# Substitutions in a nanobody against a Chryseobacterium TonB domain protein

The target was a TonB C-terminal domain-containing protein from Chryseobacterium.

Target sequence: MKALFLSLFCLISSFCFSQQKEEFRLVKNYYNQHRSMLSTEFKKKFDLESDSFRKASIKVDFTLFMKKMDSIENVSMIAALLKVRNTEDLQSLKSPKSLSEITTEKPFVFEKSADYPGGFNTLRQEVANLFYTDGVYTEAKTVKTDVAFIVEKDGSISNVHAQGNNFTFNRQAEIALYSISEKFSPAIIKGETVRHQLTLPLTLTIED

Starting nanobody, numbered sequentially rather than by an antibody scheme: EVQLVESGGGLVQAGGSLRLSCVASGIIDMPPRMAWYRQPPGNERDWVATIEDRFIFFADSVKGRFTVSRDNAKNTLYLQMNSLEPEDTATYYCWDKIFNIWGQGTLVTVSS

Here is the predicted structure of the unmutated complex.
């Protein structure tokens, strides 16, 4: 009875963190679907036009509509971030034991460190591809942040917090990391999966 | 039809510099989101850098040594590679996100 209850509690916790990733996935899927429909209509209009000046005008319109859709999607992503943050904060107040089971770095080497499919270079590539750069406001030529996050026992991520000097870069970095498509392989100590905090350093360089 | 053609590869000694070009054809302006990738001999393709408008992300292995720029008048994306190391030996490809188009690649060989 205690083992069954403990197993159910672990499943509920994992489901809650999977639900957090679902918030960002639903937004992304919704706007990707609309982008696909829009691309089809603009391609049809472009292919039917024979005048080169009008073809160029169609491309300008397409670019403007895509930029607008990216902006609207990012508003929804910010709302998702606020919702996920509130959920995580509430969970830490309701179930301190569950959220306090973060394995801090020990003097011993992990049996297996948490890892992303294809490694951290693949993770950085995906974050860069998901990143909304128009949401970053800076006069600096280089913007840096360290994105701390927890890899859960099921390989999902939670508690994503960027710590850098640029507020808008931090928010966009958090959104991009929450939006990744793959799960981690979780960290292992003595044959047991454990929660593990990782840090992803990100640098954005601005070309003049 | 949109096409990407890389050039500027060649043999260079360690510590040297090389500038790669990626020319886009079949489009009036360069796409706003492009990237450089490389494939070392016998290995999988690795990400090098992504550019969106004026914003650039770099892979850790090249940060500080490589820069990316574009010339919209020439529809050309550049990869400036400095302080080259033998580990930078690879075929370099440019990629466009909107059309999901790859170039054919240009070989860079860095000798010690």
């Amino acid at each position: 009875m205690k083992a069954l209850f403990l197993s159910l509690f672990c499943l509920i916790s994992s489901f809650c963190f999977s639900q957090q990733k679902e918030e960002f996935r639903l937004v992304k899927n919704y706007y990707n679907q609309h982008r696909s429909m829009l691309s089809t209509e603009f391609k049809k209009k472009f292919d039917l036009e024979s005048d080169s000046f009008r073809k160029a005008s169609i491309k300008v319109d397409f670019t403007l509509f895509m930029k607008k859709m990216d902006s609207i999607e990012n508003v929804s992503m910010i709302a998702a971030l606020l919702k996920v943050r509130n959920t995580e904060d509430l969970q830490s107040l309701k179930s301190p034991k569950s959220l306090s089971e973060i394995t801090t770095e020990k003097p011993f080497v992990f049996e297996k460190s948490a890892d992303y499919p294809g490694g951290f270079n693949t993770l950085r590539q995906e974050v860069a591809n998901l990143f909304y750069t128009d949401g970053v406001y800076t006069e600096a030529k280089t913007v840096k942040t360290d994105v701390a996050f927890i890899v859960e026992k099921d390989g999902s991520i939670s508690n994503v917090h960027a710590q850098g000097n640029n507020f808008t870069f931090n928010r966009q970095a958090e959104i991009a990391l929450y939006s990744i498509s793959e799960k981690f392989s979780p960290a292992i100590i003595k044959g047991e999966t454990v929660r593990h905090q990782l840090t992803l350093p990100l640098t954005l360089t601005i070309e003049d | 039809e949109v096409q990407l053609v890389e050039s500027g590869g060649g043999l260079v000694q360690a510590g040297g510099s090389l500038r790669l070009s990626c020319v886009a054809s079949g489009i009036i302006d360069m796409p706003p989101r492009m990237a450089w990738y490389r494939q070392p001999p016998g290995n999988e393709r690795d990400w090098v850098a992504t550019i969106e408008d004026r914003f650039i992300f770099f892979a850790d292995s090249v940060k500080g040594r490589f820069t990316v720029s574009r010339d919209n008048a020439k529809n050309t994306l550049y990869l400036q590679m400095n302080s080259l190391e033998p580990e930078d030996t690879a075929t370099y490809y440019c990629w466009d996100k909107i059309f999901n188009i790859w170039g054919q690649g240009t070989l860079v060989t860095v000798s010690s």

Every structure and binding outcome here was computed, not measured.

## Design 1: I56Q

I56Q was predicted to impair binding severely. In the starting design, I56 in the binder's CDR2 made a backbone hydrogen bond with target T205 and packed against target E207. With glutamine, no reliable pose emerged. Isoleucine's branched side chain favors an extended backbone, so it may have held this stretch in shape for pairing with the target's strand.

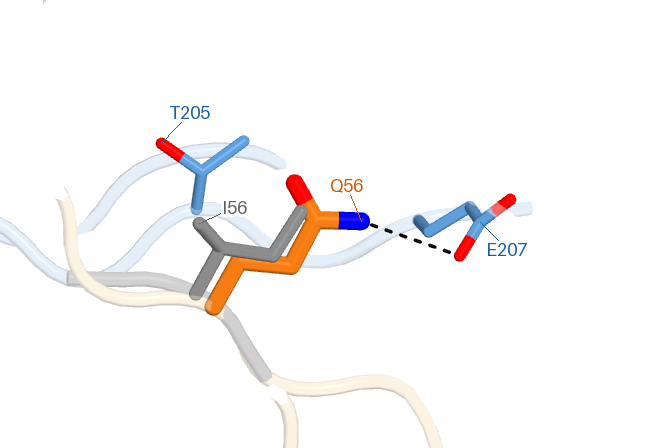
I56Q beside target T205 and E207, with the old side chain gray, the new one orange and the target's residues blue. In every panel, a dashed line is a polar contact in that particular model; only those that persist from model to model count as bonds in the text.

## Design 2: I56E + F58P

I56E + F58P made predicted binding much weaker, and the nanobody could not be placed with confidence. Binder F58 had only grazed target T205. Glutamate at 56 would put a negative charge near target E207, while proline at 58 would remove a backbone hydrogen bond donor and could distort CDR2. Either might have been responsible.

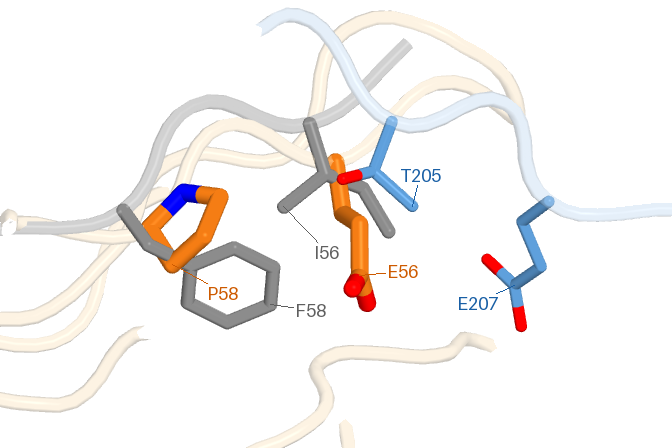
I56E + F58P laid onto the earlier design's pose, with target T205 and E207.

## Design 3: R54K + F58Y

The modelled interface for R54K + F58Y was far better than the starting design's, and this became the incumbent. In CDR2, K54 kept the backbone hydrogen bond with target E207 but gave up arginine's packing on I206 and E207. Y58 rested against target T205, which phenylalanine had hardly reached.

CDR1 gained contacts too: binder G26 made a backbone hydrogen bond to target K59, and binder I28 packed on target V60. Fuller contact along the strand may have helped, but the credit could not be divided between the substitutions.

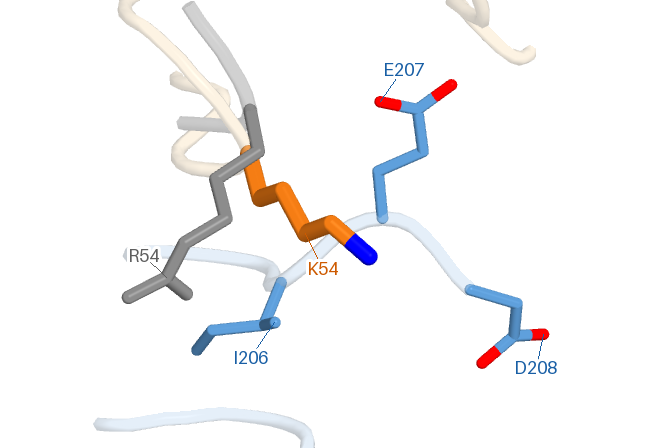
R54K with target I206, E207 and D208.

## Design 4: D53K + F55I

In the D53K + F55I mutant, predicted binding was greatly diminished, and no dependable pose remained. Binder D53 had formed a salt bridge with target K67, though it also lay near the like-charged D134. Its CDR2 neighbor F55 had packed on target T133, L204 and I206. Lysine could have turned the attraction to K67 into repulsion, and isoleucine offered less surface than the ring.

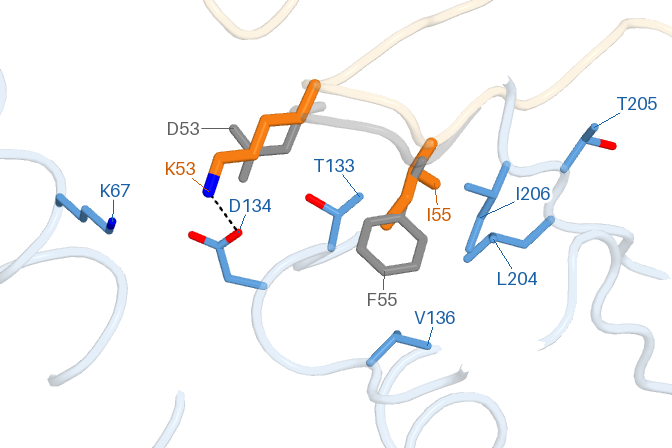
D53K + F55I with target K67, T133, D134, L204 and I206.

## Design 5: R33K + F55I

R33K + F55I was predicted to make essentially no difference to binding, so design 3 stayed. In CDR1, K33 reproduced arginine's hydrogen bonds to the backbone of target A128, N129 and F131. I55 touched the same three target residues as phenylalanine had. Binder W47 gained a backbone hydrogen bond to target N121, while binder E52 picked up contact with target T133 and was no longer close to D134.

Since isoleucine at 55 was compatible with a pose here, D53K looked the likelier cause of design 4's loss.

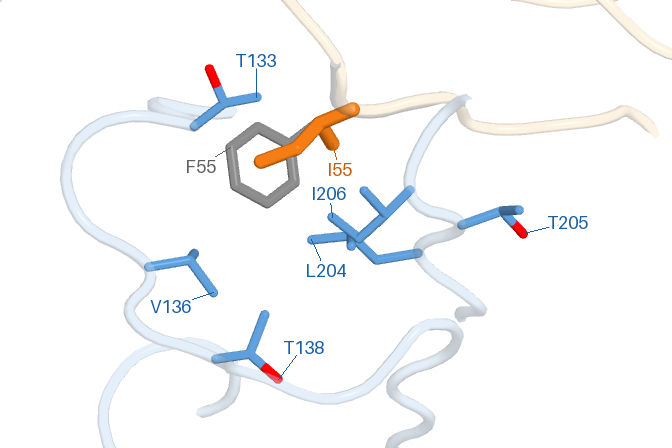
F55I with target T133, L204 and I206.

## Design 6: R33F + F57M

R33F + F57M made binding far weaker in the prediction, leaving no trustworthy pose. Phenylalanine's side chain could not supply the hydrogen bonds that binder R33 had donated to the target backbone. In CDR2, F57 had nestled among target A128, F131, F169, T203 and L204, a largely hydrophobic patch that flexible methionine might fill less well. Two central contacts changed at once, so neither could be singled out.

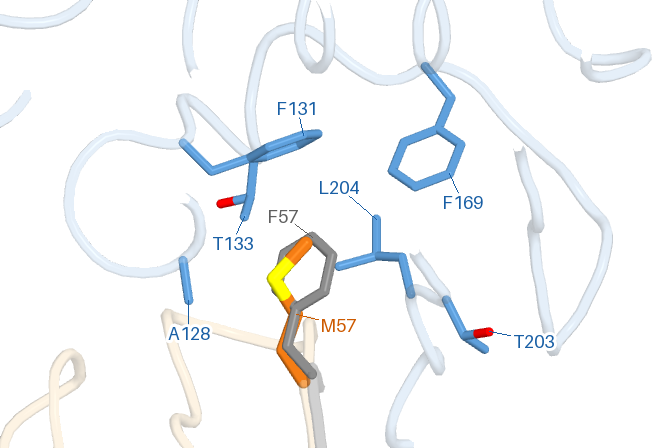
F57M with target A128, F131, F169, T203 and L204.

## Design 7: F55Y

The predicted interface for F55Y was about equal to the incumbent's, and the substitution was not kept. Tyrosine lay against target T133, L204 and I206 just as phenylalanine had, although binder R33 lost its hydrogen bond to target A128. The site seemed to accommodate the extra hydroxyl without rewarding it.

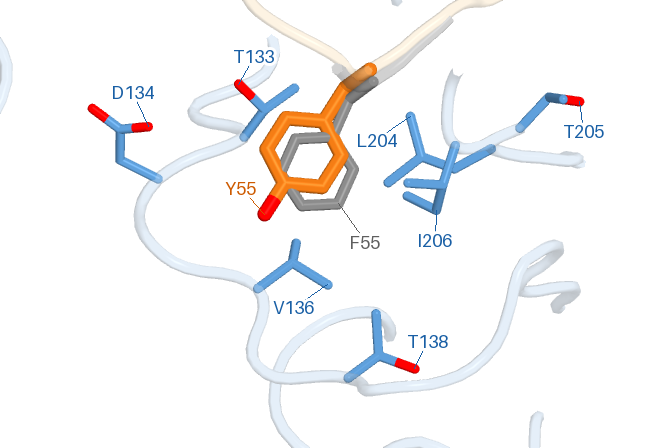
F55Y with target T133, L204, I206 and nearby D134.

## Design 8: R33K

With R33K alone, predicted binding was enhanced, and this became the incumbent. K33 kept all three hydrogen bonds to the backbone of target A128, N129 and F131, though not the packing on N129. As in design 5, framework W47 gained a backbone hydrogen bond to target N121, and binder E52 was relieved of its closeness to the negatively charged target D134.

These target carbonyls lay at the end of a helix, a natural place for a positive charge, and lysine's compact tip may have fitted there better than arginine's broad one. The comparison also suggested that F55I had cancelled this benefit in design 5.

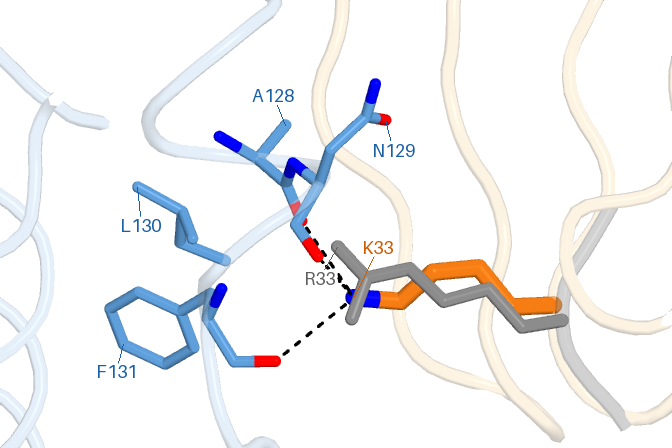
R33K with target A128, N129, L130 and F131.

## Design 9: I98L + F99Y

I98L + F99Y was predicted to improve binding, and both CDR3 substitutions were carried forward. Locally, contact shrank. Binder I98 had packed on target F62 and T63, whereas L98 met only F62, and Y99 only brushed the F62 ring that F99 had leaned on.

The gains came in CDR1. Binder I28 left target A56 and packed on F42 and K43, and binder G26 made a backbone hydrogen bond to K43. Binder P32 lost contact with target T63, and binder Y37 its hydrogen bond to target Q125. The pair may have let CDR1 settle better against the target's helices, but neither substitution was tested alone.

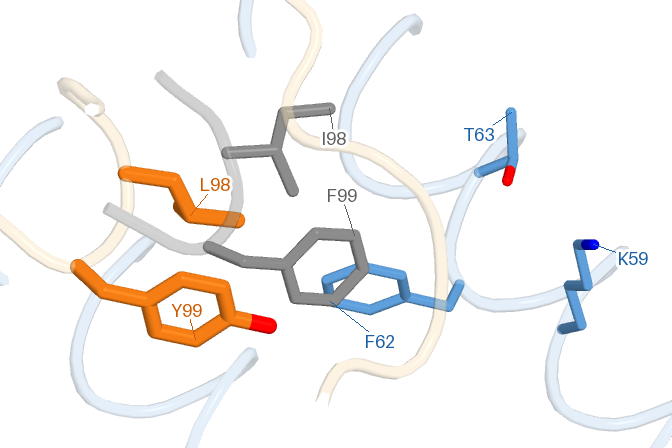
I98L + F99Y with target K59, F62 and T63.

## Design 10: K33H + K97Y

K33H + K97Y made predicted binding much weaker, with no convincing pose. Binder K33 and, in CDR3, K97 had both donated hydrogen bonds to the backbone of target N129, with K33 also bonding to A128 and F131. Histidine is shorter and mostly uncharged, and tyrosine is bulky and neutral. Together they probably deprived the helix end of its positively charged partners.

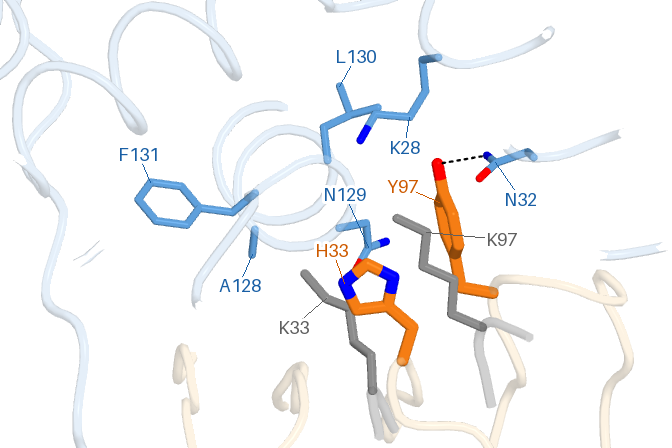
K33H + K97Y with target A128, N129, L130 and F131.

## Design 11: P32L + K54R

The modelled interface for P32L + K54R was roughly as good as the incumbent's, so design 9 stayed. In CDR1, P32 had no consistent target contact, while leucine reached target K67. Binder R54 matched lysine's packing on target I206 and its backbone hydrogen bond with E207, a bond that needs no particular side chain.

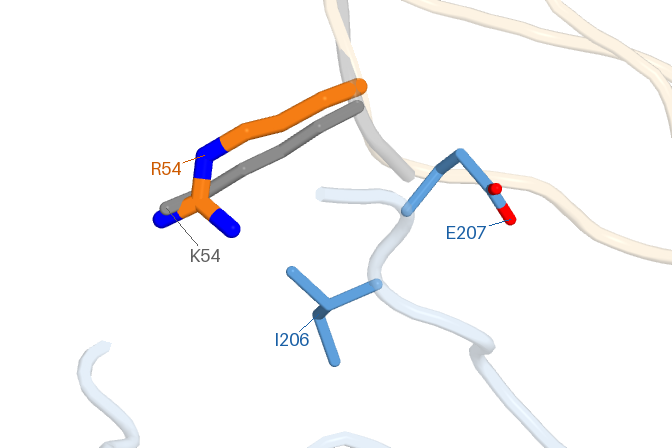
K54R with target I206 and E207.

## Design 12: K33R

In the K33R mutant, predicted binding was sharply diminished. Arginine made the same hydrogen bonds to target A128, N129 and F131 and still packed on N129, so the local contacts did not explain the drop. The losses lay earlier in CDR1: binder G26 and I28 let go of target K43, and binder D29 stopped packing on target K59. The larger side chain may have displaced the loop, consistent with the preference for lysine in design 8.

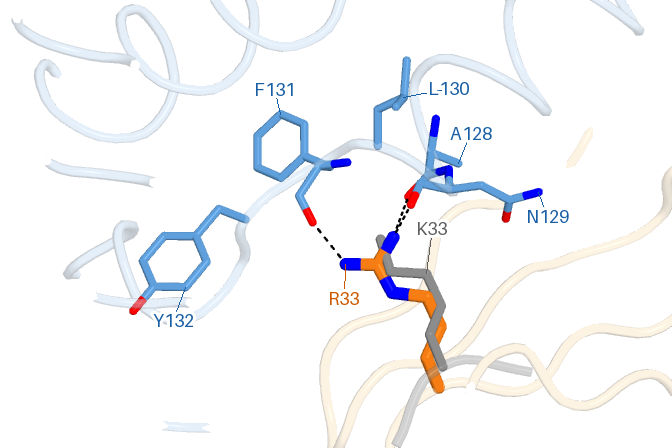
K33R with target A128, N129, F131 and Y132.

## Design 13: K54R

K54R was predicted to leave binding about the same and was not adopted. Arginine retained lysine's contacts, and added packing on target E207 and a hydrogen bond to its backbone. Extra contacts at this edge apparently counted for little. The result hinted that F58Y had driven design 3's gain, although the surrounding sequence had changed since then.

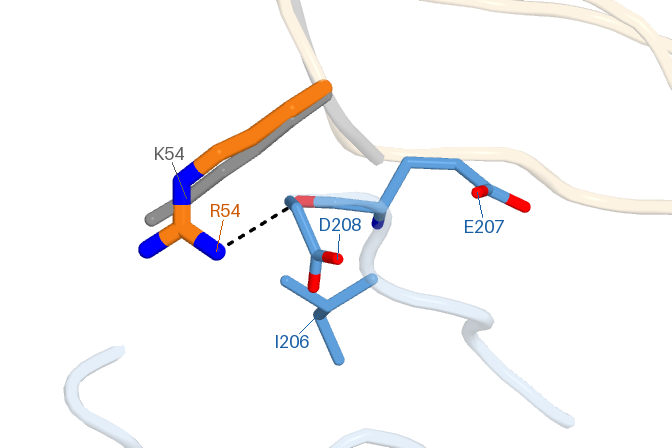
K54R with target I206, E207 and D208.

## Design 14: I28V + I56Y

I28V + I56Y made computed binding far weaker. Binder V28 touched the same target residues as isoleucine: F42, K43, F46, K59 and F62. Y56 kept the backbone hydrogen bond with target T205 and added packing on T205 and E207. However, binder G26 lost its hydrogen bond to target K43, binder E52 its bond to the backbone of target T133, and binder F57 its contact with target F169.

Valine may have filled its pocket less completely, or tyrosine may have shifted CDR2. The latter would fit the poor predictions for the other replacements of I56.

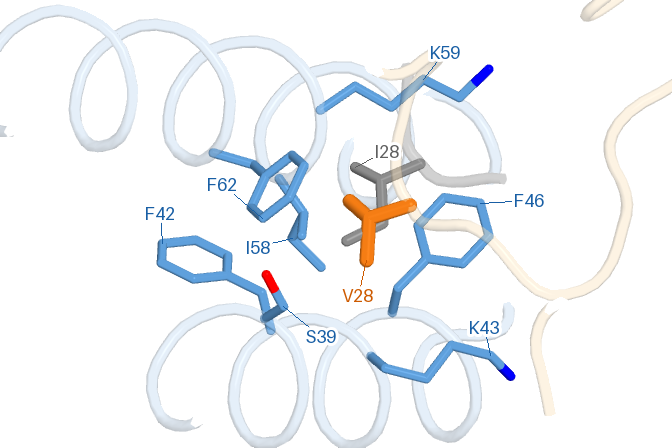
I28V with target F42, K43, F46, K59 and F62.

## Design 15: E52P + F55A

The predicted interface for E52P + F55A was far worse than the incumbent's. In CDR2, E52 had hydrogen bonded to both the backbone and side chain of target T133, whereas proline merely packed there. A55 still touched target T133 and L204 but fell short of I206.

Binder K54 also lost I206, and two salt bridges disappeared, from binder D29 to target K59 and from binder D60 to target R124. Binder Y37 regained its hydrogen bond to target Q125. Losing both a polar anchor and hydrophobic bulk plausibly loosened the whole interface.

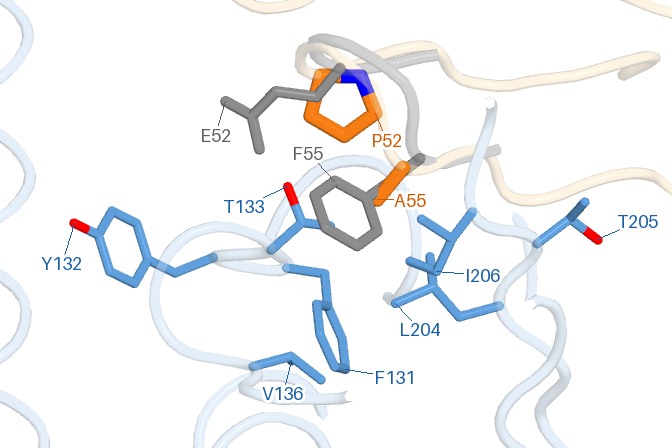
E52P + F55A with target T133, L204 and I206.

## Design 16: P32L

With P32L, predicted binding was preserved at about the incumbent's level, and the substitution was not kept. As in design 11, leucine packed on target K67 where proline had no lasting contact. Touching a flexible, charged side chain probably offered little hydrophobic benefit.

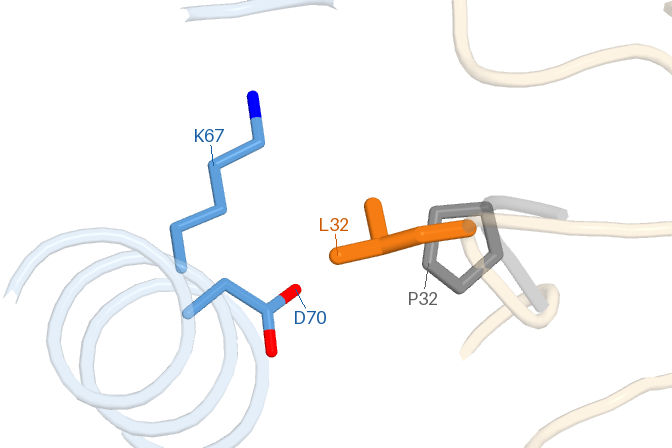
P32L with target K67 and D70.

## The final design and what the target wants

Design 9 was the best overall, carrying R33K + R54K + F58Y + I98L + F99Y. It had a confidently modelled interface and was predicted to bind far better than the starting nanobody.

Final sequence: EVQLVESGGGLVQAGGSLRLSCVASGIIDMPPKMAWYRQPPGNERDWVATIEDKFIFYADSVKGRFTVSRDNAKNTLYLQMNSLEPEDTATYYCWDKLYNIWGQGTLVTVSS

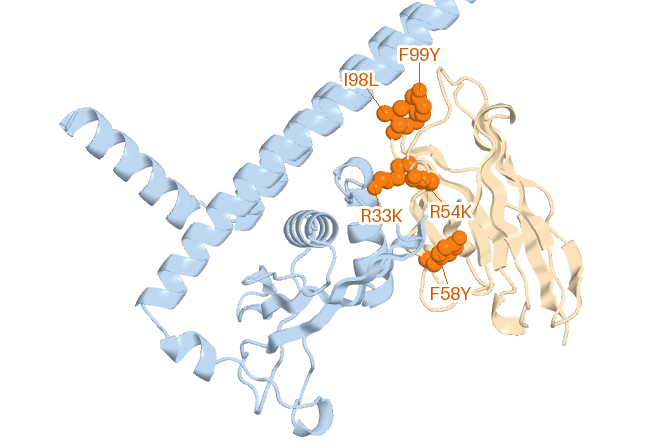
The final complex, with the target pale blue, the binder pale orange and side chains that differ from the start as orange spheres.

At the helix end formed by target A128 to F131, the predictions favored lysine at binder position 33, accompanied by K97. Along the target's strand, they favored a CDR2 that paired through its backbone at 54 and 56, with isoleucine at 56, phenylalanine or tyrosine at 55, and the aromatic F57 and Y58. Lysine and arginine served equally at 54, and E52 supplied hydrogen bonds to target T133.

Against the helices bearing target F42, F46 and F62, the favored design placed hydrophobic I28 and L98, with Y99 alongside. Salt bridges from binder D29 and D60 to target K59 and R124, and framework W47 against target R124, Q125 and A128, rounded out the interface.

The clearest changes to avoid, by these predictions, were arginine at 33 and glutamine at 56. Evidence from paired substitutions also argued against rings at 33 or 97, other replacements of I56, proline at 52 or 58, lysine at 53, alanine at 55, methionine at 57 and valine at 28. Adding peripheral contacts at 32 or 54 brought no predicted gain.